Engineer: A tryptophan on a strand, with charged residues and tyrosines nearby, marks the site on our target, a DUF669 domain-containing protein from Acidaminococcus intestini.

The target sequence is: MINELQNRNWDDIEEATGGFDRPPAGGYLCTIVAVENIPDKQHVRLEWDIDEGDYQEVYRASALASGRHCPYDWRSYKEENLKYFKHFLSVLTKCNPGKFDYKTWNGDERAFVGLQFGAVIGYRESAYNGKIYENEYINRLIDRETLARGDFKVPELKKLPDEKRPKQQEQAPAAPVTEPFDCPF

The starting minibinder, 65 residues long, is: GIVKLTAQQAKNVMLEYLIEVEKDPIAIELIEDFDAEKYEGETYEFDIDDPYFFRNIFDDLYELR

Backbone model:
Amino acid sequence: MINELQNRNWDDIEEATGGFDRPPAGGYLCTIVAVENIPDKQHVRLEWDIDEGDYQEVYRASALASGRHCPYDWRSYKEENLKYFKHFLSVLTKCNPGKFDYKTWNGDERAFVGLQFGAVIGYRESAYNGKIYENEYINRLIDRETLARGDFKVPELKKLPDEKRPKQQEQAPAAPVTEPFDCPF
Amino acid sequence: GIVKLTAQQAKNVMLEYLIEVEKDPIAIELIEDFDAEKYEGETYEFDIDDPYFFRNIFDDLYELR
Repeated sequence: MINELQNRNWDDIEEATGGFDRPPAGGYLCTIVAVENIPDKQHVRLEWDIDEGDYQEVYRASALASGRHCPYDWRSYKEENLKYFKHFLSVLTKCNPGKFDYKTWNGDERAFVGLQFGAVIGYRESAYNGKIYENEYINRLIDRETLARGDFKVPELKKLPDEKRPKQQEQAPAAPVTEPFDCPF
Repeated sequence: GIVKLTAQQAKNVMLEYLIEVEKDPIAIELIEDFDAEKYEGETYEFDIDDPYFFRNIFDDLYELR
């Protein structure tokens, strides 16, 4: 006998039917969960996740359920991209006092695993075979102070161009509707 | 539902997504370098109902490299 449930009214309990709610577009404290250096292309592939709040570990949970991985983020260290790579290192330095400092970093990318960073997460549309997908991306890397102040714009959903959208999602003009009166076929 | 794609079809689908949507030159370069002719005659299955449909294609092509 589960005594606590003996006289429970189940109608006031919402059933949890599964699935993970996605994080709304916005600013999040994130962590690097894995790293791979690809030296023939001169870039680092990061796997990342949200590290606090209502959506903490949401991508690791999704990855475990699907047998896949957390979202990728690519960082080029080609000469022409070093200014962007420096910004990445600067955000890591500001977010991880006492744990990481790019001025003393020896170039070992394994040091990135477990470091935190602020990110503005947005969403972008894609389509295949009549289906629309919305997937997360990092819009900006930000430090903890910028994140805490909310000193960032929440990016709008990057929609597909109208010519790429499936027809059932196009807005029709507001014209008189000539409906078939026999709907069941 | 499950779609079956050849290596070349998967490459084409992935490049279109990367060029038009993600616009990530690093990911584009990785997929452009994938040699689909090496895997001619093979097909791969993807679930179009998976919200990560495109990432699943990327992953499979990347592993085959």

Analyst: That tryptophan is the target's Trp74, which the binder covers with its second and third helices. Every structure and binding effect here is computed rather than measured.

Engineer: The first candidate makes the binder replacements Asp49Glu and Tyr62Trp. What happens?

Analyst: Predicted binding is essentially unchanged, so the starting design stays. In a binder loop, Glu49 keeps the salt bridge to target Lys131. In the third helix, Trp62 still touches target Ile38 but gives up the tyrosine's hydrogen bond to Glu36 and its packing against Arg45 and Trp74.

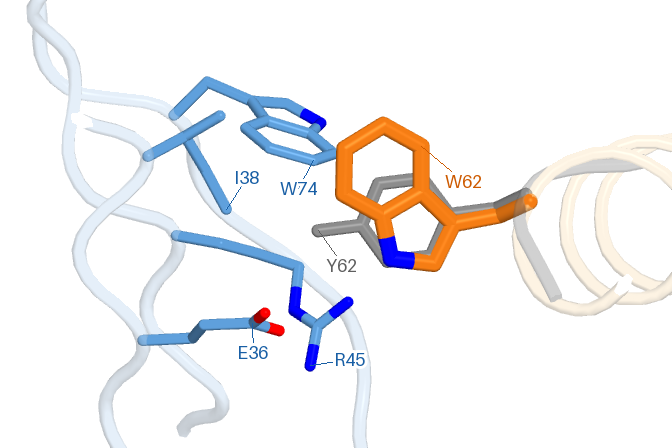
Tyr62Trp beside target Glu36, Ile38, Arg45 and Trp74, with the old side chain gray, the new one orange and target residues blue. Here and below, any dashes link polar atoms that lie close in one sampled model; only those that persist from model to model count as bonds in the text.

Engineer: What about Ile19Lys with Ile26Val?

Analyst: The pair is predicted to strengthen binding and becomes the best design so far. Position 19, in the first helix, has no lasting target contact either way. In the second helix, Ile26 touches target His43, Trp74 and Ser76, while valine keeps only His43. These contacts do not explain the gain.

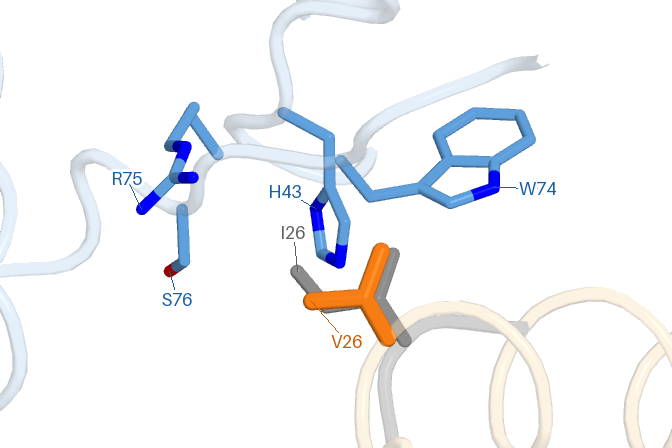
Ile26Val with target His43, Trp74 and Ser76.

Engineer: And Leu30Ser with Tyr62Arg?

Analyst: Predicted binding is much weaker, so neither is kept. Serine loses most of the leucine's packing against target Lys41 and Trp74. Arg62 forms a salt bridge with target Glu36 but sits close to the positive Arg45. Lost packing and charge repulsion may both contribute.

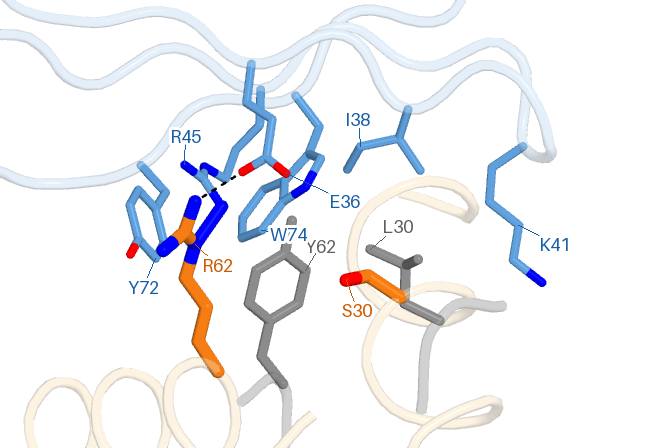
Tyr62Arg and Leu30Ser with target Glu36, Lys41, Arg45 and Trp74.

Engineer: How do Glu22Asp, Lys23Glu and Phe54His fare?

Analyst: They are expected to enhance affinity, and all three carry forward. The salt bridge to target Arg124 passes from loop position 22 to Glu23. In the third helix, His54 gives up packing against target Ala127 and Tyr128 but adds a hydrogen bond to Ser126. Binder Glu20 and Asp24 also gain hydrogen bonds, to the target's Ala127 backbone and His43 respectively. Better polar pairing may be the reason, though no replacement can be credited alone.

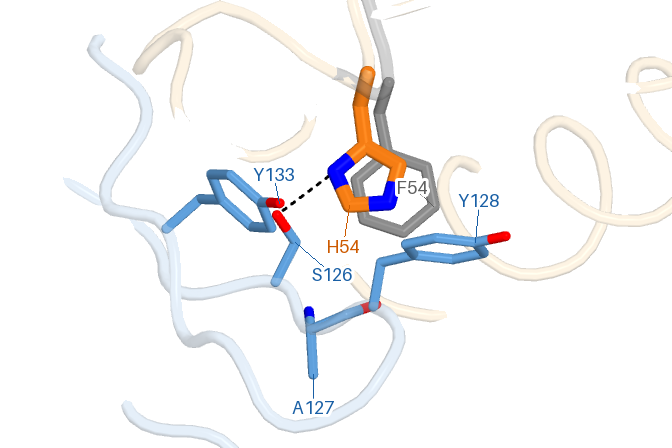
Phe54His with target Ser126, Ala127, Tyr128 and Tyr133.

Engineer: What do Ile48Asp and Glu63Lys do?

Analyst: They are predicted to stabilize the complex and join the best design so far. Loop residue Asp48 trades packing against target Tyr128 for a salt bridge to Lys131, keeping its backbone hydrogen bond to Tyr133. Lys63 hydrogen-bonds to the backbone of target Gly67, where glutamate has no regular partner. Either new contact could help.

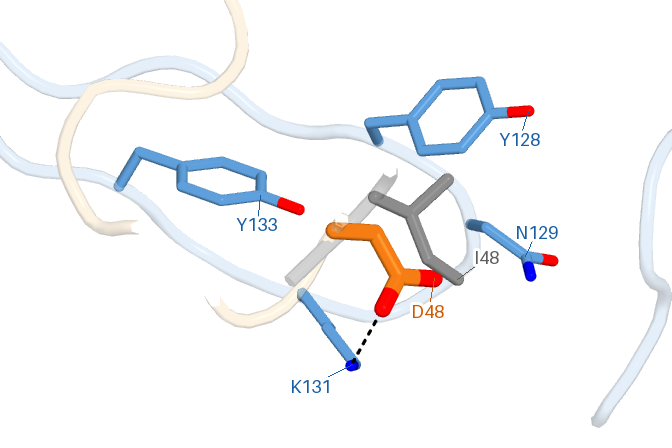
Ile48Asp with target Tyr128, Lys131 and Tyr133.

Engineer: What about Asp24Ser and Glu42Lys?

Analyst: The calculation strongly disfavors them, and both are dropped. Loop residue Ser24 still touches target Trp74 but lacks the aspartate's hydrogen bond to His43. That loss is a plausible cause, although the charge reversal at position 42, outside the interface, could act indirectly.

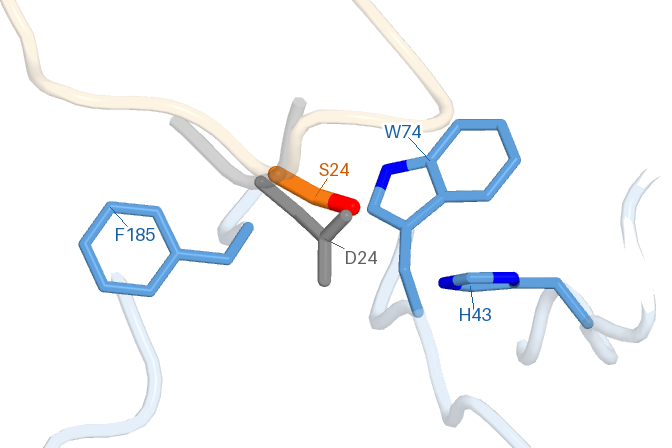
Asp24Ser with target His43 and Trp74.

Engineer: And Glu20Tyr with Tyr62Ile?

Analyst: This candidate is expected to reduce affinity sharply and is set aside. In the first helix, Tyr20 engages target Lys164 instead of Ala127 and Leu160. Isoleucine cannot make the hydrogen bonds that binder Tyr62 now forms with target Glu36 and Arg45. The binder also shifts on the target, perhaps because both attachment points change together.

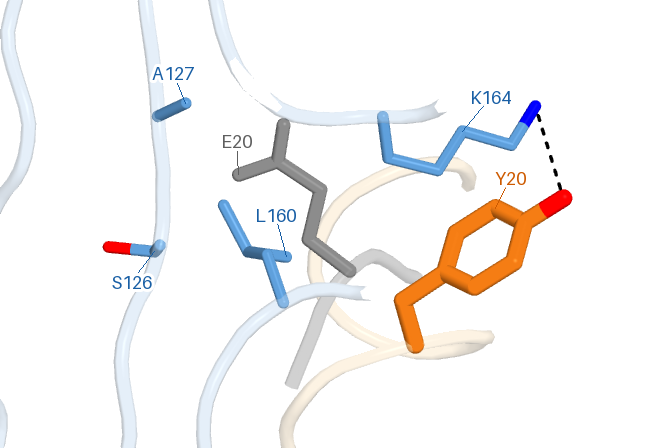
Glu20Tyr with target Ala127, Leu160 and Lys164.

Engineer: What comes of Ile2Val, Ala27Tyr and Asp60Glu?

Analyst: Predicted binding is far weaker, so none stays. Position 2 remains off the interface, and Glu60 loses the aspartate's salt bridge to target Arg68. Tyr27 touches target Trp74 as alanine does, but binder Asp24 loses its hold on His43 and Trp74, suggesting that the larger ring crowds that loop.

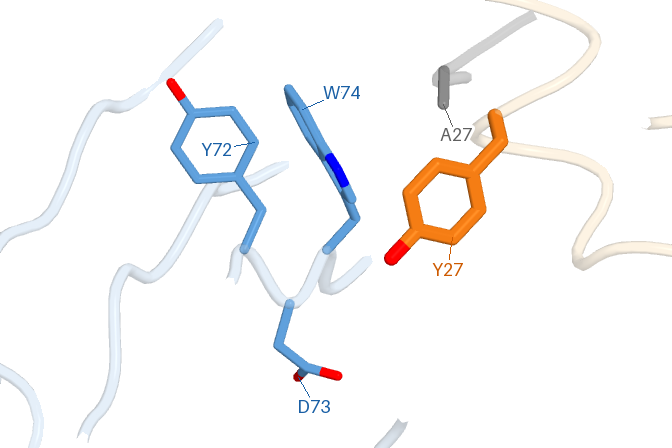
Ala27Tyr with target Tyr72, Asp73 and Trp74.

Engineer: How about Ile2Gly, Asp50Tyr and Phe53Ser?

Analyst: They are heavily disfavored by the calculation and discarded. No reliable bound arrangement emerges, so the new contacts are unknown. Binder Ile2 and Asp50 have little or no target contact beforehand, whereas Phe53 rests against target Tyr128 and Tyr133, packing that serine probably cannot supply.

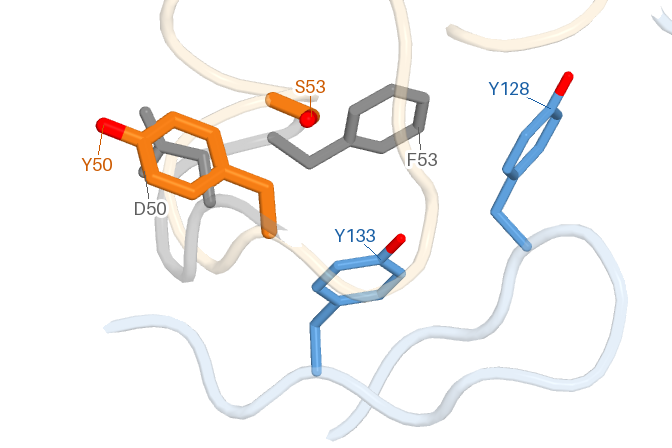
Asp50Tyr and Phe53Ser, overlaid on the earlier design's pose, with target Tyr128 and Tyr133.

Engineer: What happens with Glu23Tyr and Val26Phe?

Analyst: They are predicted to weaken binding greatly and are not kept. Tyr23 forfeits the salt bridge to target Arg124. Phe26 meets target Lys41, His43 and Trp74, as valine now does, but binder Asp24 loses its contacts there. Both the missing charge and the added bulk may matter.

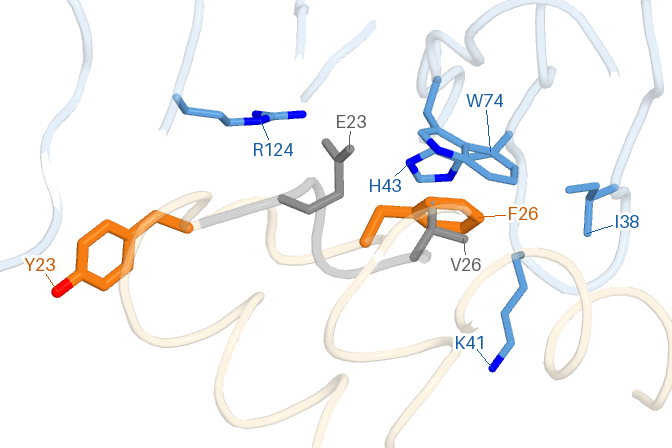
Val26Phe and Glu23Tyr with target Lys41, His43, Trp74 and Arg124.

Engineer: And Glu29Ala with Tyr62Ser?

Analyst: A large drop in affinity is expected, so the design stays as it is. Ala29 removes a second-helix salt bridge to target Lys41. Ser62 touches target Trp74 rather than Glu36 and Arg45, so a hydroxyl on a short side chain seems a poor substitute for tyrosine's.

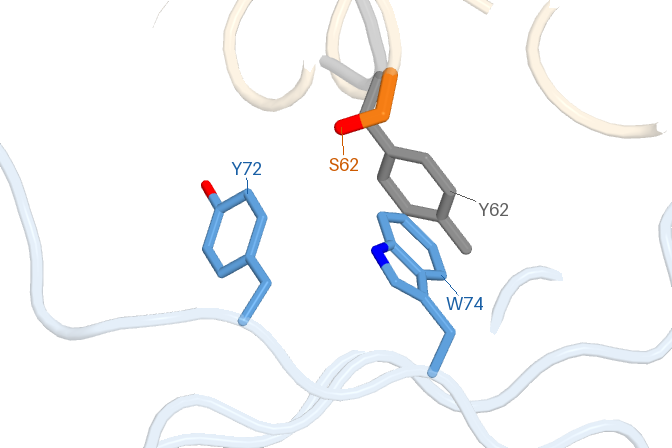
Tyr62Ser with target Tyr72 and Trp74, the old binder overlaid on the new pose.

Engineer: What about Val21Leu and Asp49Ile?

Analyst: The pair is predicted to destabilize the complex markedly and is dropped. In the first helix, Leu21 keeps its contact with target Arg124 and adds Glu125 and a backbone hydrogen bond to Lys158. However, Ile49 cannot form the salt bridge to target Lys131, and binder Glu20 and Asp24 lose their hydrogen bonds. The losses apparently outweigh the gains.

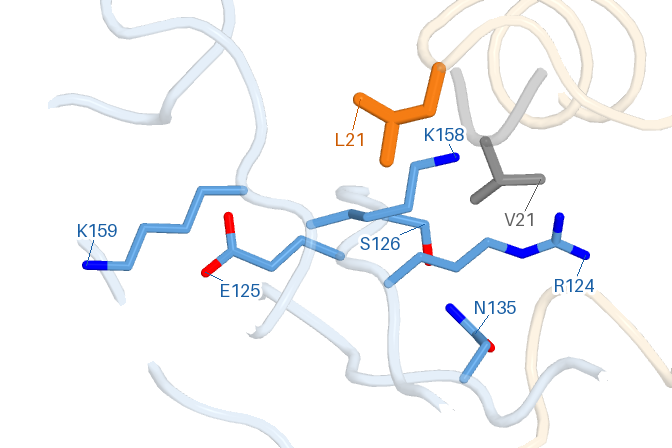
Val21Leu with target Arg124, Glu125 and Lys158.

Engineer: How do Val26Thr and Arg55Lys fare?

Analyst: Predicted binding is weaker, and neither carries forward. Thr26 preserves the valine's packing and adds a hydrogen bond to target His43. In the third helix, Lys55 loses the arginine's salt bridge to target Glu136 and only grazes Pro71. Arginine's reach and broad charged group may fit better here.

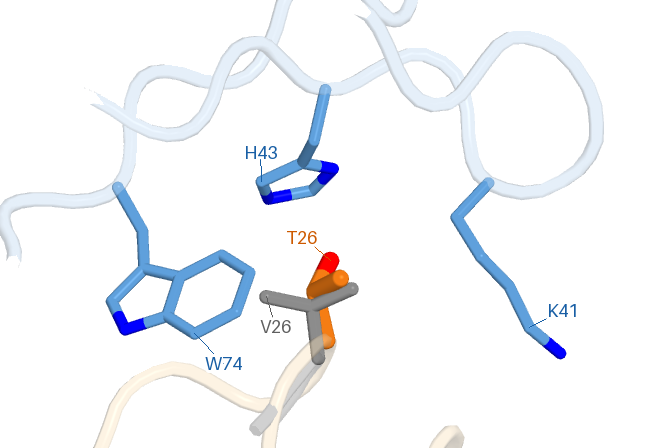
Val26Thr with target Lys41, His43 and Trp74.

Engineer: What do Phe53Leu and Phe58Trp do?

Analyst: They are expected to reduce affinity, so both third-helix phenylalanines stay. Leu53 still meets target Tyr128 and Tyr133, and Trp58 still meets target Tyr72 and Trp74. The unchanged partners leave the decline unexplained.

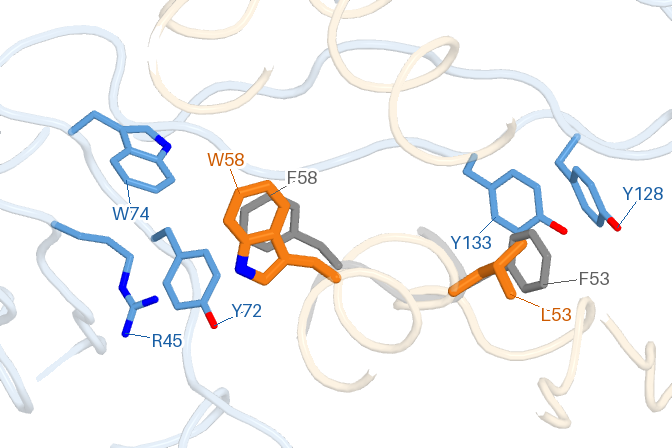
Phe58Trp and Phe53Leu with target Tyr72, Trp74, Tyr128 and Tyr133.

Engineer: And Val13Glu, Tyr17Leu and Phe58Val?

Analyst: Predicted binding is much weaker, and all are discarded. In the first helix, Glu13 puts a charge against target Tyr128 in place of a nonpolar group, and Leu17 keeps target Ser126 but loses Asn135. Val58 retains target Trp74 but no longer reaches Tyr72. Poorer packing is a likely contributor.

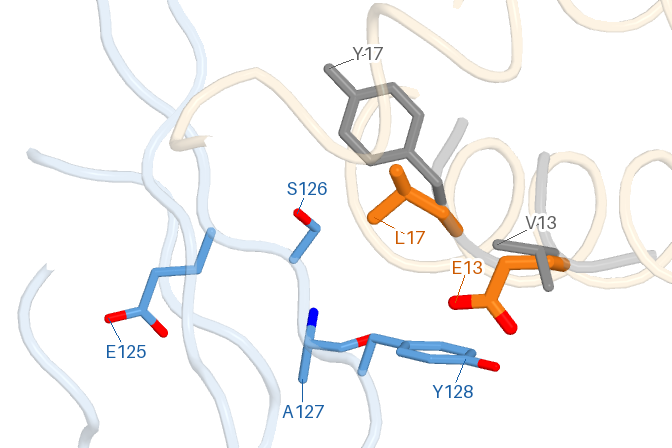
Tyr17Leu and Val13Glu with target Ser126 and Tyr128, the old binder overlaid on the new pose.

Engineer: What comes of Ile2Glu, Leu5Lys and Glu29Pro?

Analyst: The calculation strongly disfavors this candidate, which is not kept. The binder cannot be placed with confidence. Proline removes the acid that pairs with target Lys41 and may disrupt the second helix, while the new charges in the first strand, which has little target contact at those positions, could disturb the fold.

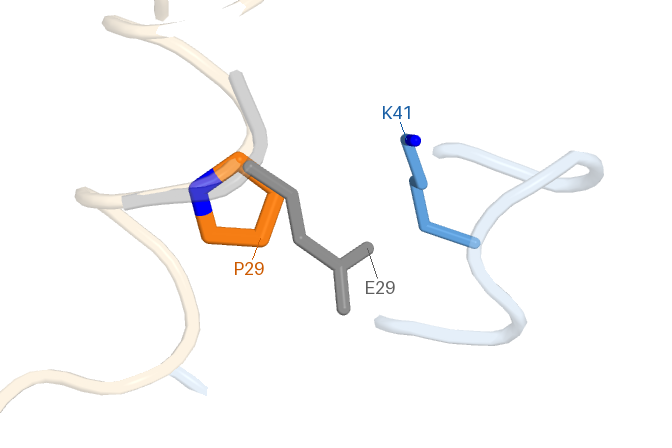
Glu29Pro, overlaid on the earlier design's pose, with target Lys41.

Engineer: How about Glu20Arg, Phe53His and Tyr62Phe?

Analyst: They are predicted to weaken binding severely and are set aside. The bound arrangement is too uncertain to assign contacts. They reverse the charge beside target Ala127, put a more polar ring by Tyr128 and Tyr133, and remove the hydroxyl that serves Glu36 and Arg45. Any of these could contribute.

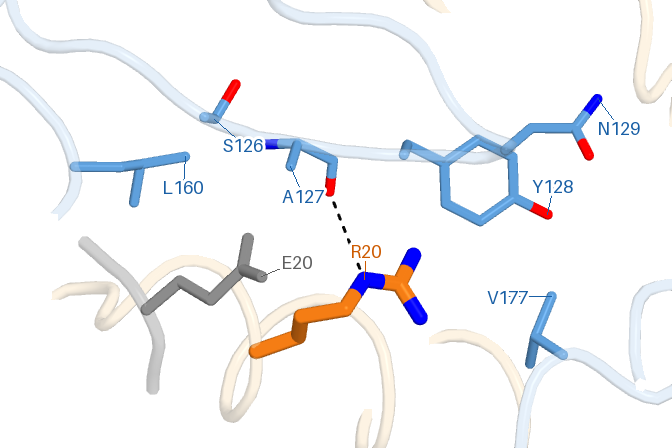
Glu20Arg with target Ser126, Ala127, Tyr128 and Leu160.

Engineer: And Asp24Ile with Asp49Glu?

Analyst: Affinity is expected to fall steeply, so neither is kept. Ile24 touches target Trp74 but cannot hydrogen-bond to His43, and binder positions 48 and 49 both lose their salt bridges to target Lys131. Asp49Glu also appears in the neutral first candidate, which points toward position 24, although the backgrounds differ.

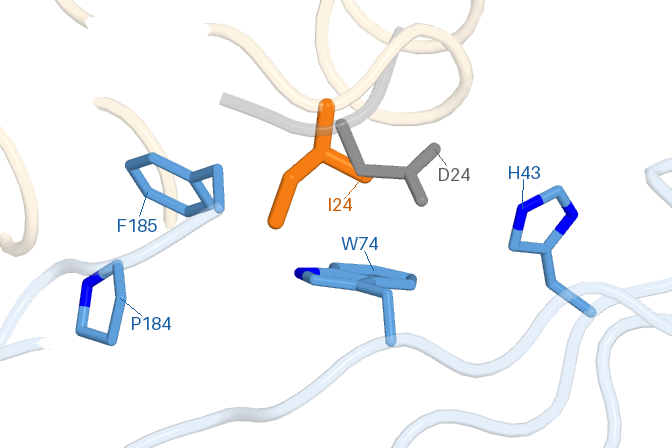
Asp24Ile with target His43 and Trp74.

Engineer: Which design is best overall?

Analyst: The one combining Ile19Lys, Glu22Asp, Lys23Glu, Ile26Val, Ile48Asp, Phe54His and Glu63Lys. Its predicted binding is far stronger than the starting design's, and its interface is modelled with confidence.

Its sequence is: GIVKLTAQQAKNVMLEYLKEVDEDPVAIELIEDFDAEKYEGETYEFDDDDPYFHRNIFDDLYKLR

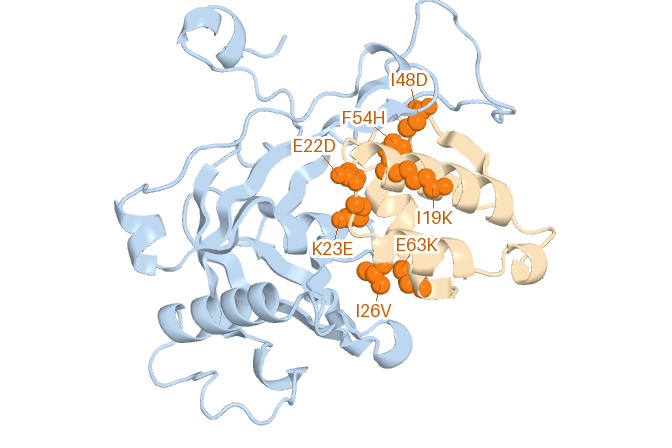
The final complex, with the target pale blue, the binder pale orange and side chains that differ from the start as orange spheres.

Engineer: So what does this target want from a binder?

Analyst: The replacements come in groups, so each preference is an inference. The predictions favor compact nonpolar packing around target Trp74, from binder Val26, Ala27, Leu30 and Phe58, and a phenylalanine at 53 against target Tyr128 and Tyr133. Around these, they favor matched charges: binder Glu23 for target Arg124, Glu29 for Lys41, Asp48 and Asp49 for Lys131, Asp60 for Arg68, and Arg55 for Glu136.

They also favor hydrogen bonds from binder Asp24 to target His43, Glu20 to the Ala127 backbone, His54 to Ser126, and Lys63 to the Gly67 backbone. Tyrosine at binder position 62 suits target Glu36 and Arg45, and tryptophan is the only alternative tried there that appears without a predicted loss. The calculations disfavor candidates that remove the acids at 20, 23, 24, 29 or 49, put large rings at 26 or 27, or shrink the side chains at 30, 53, 58 or 62.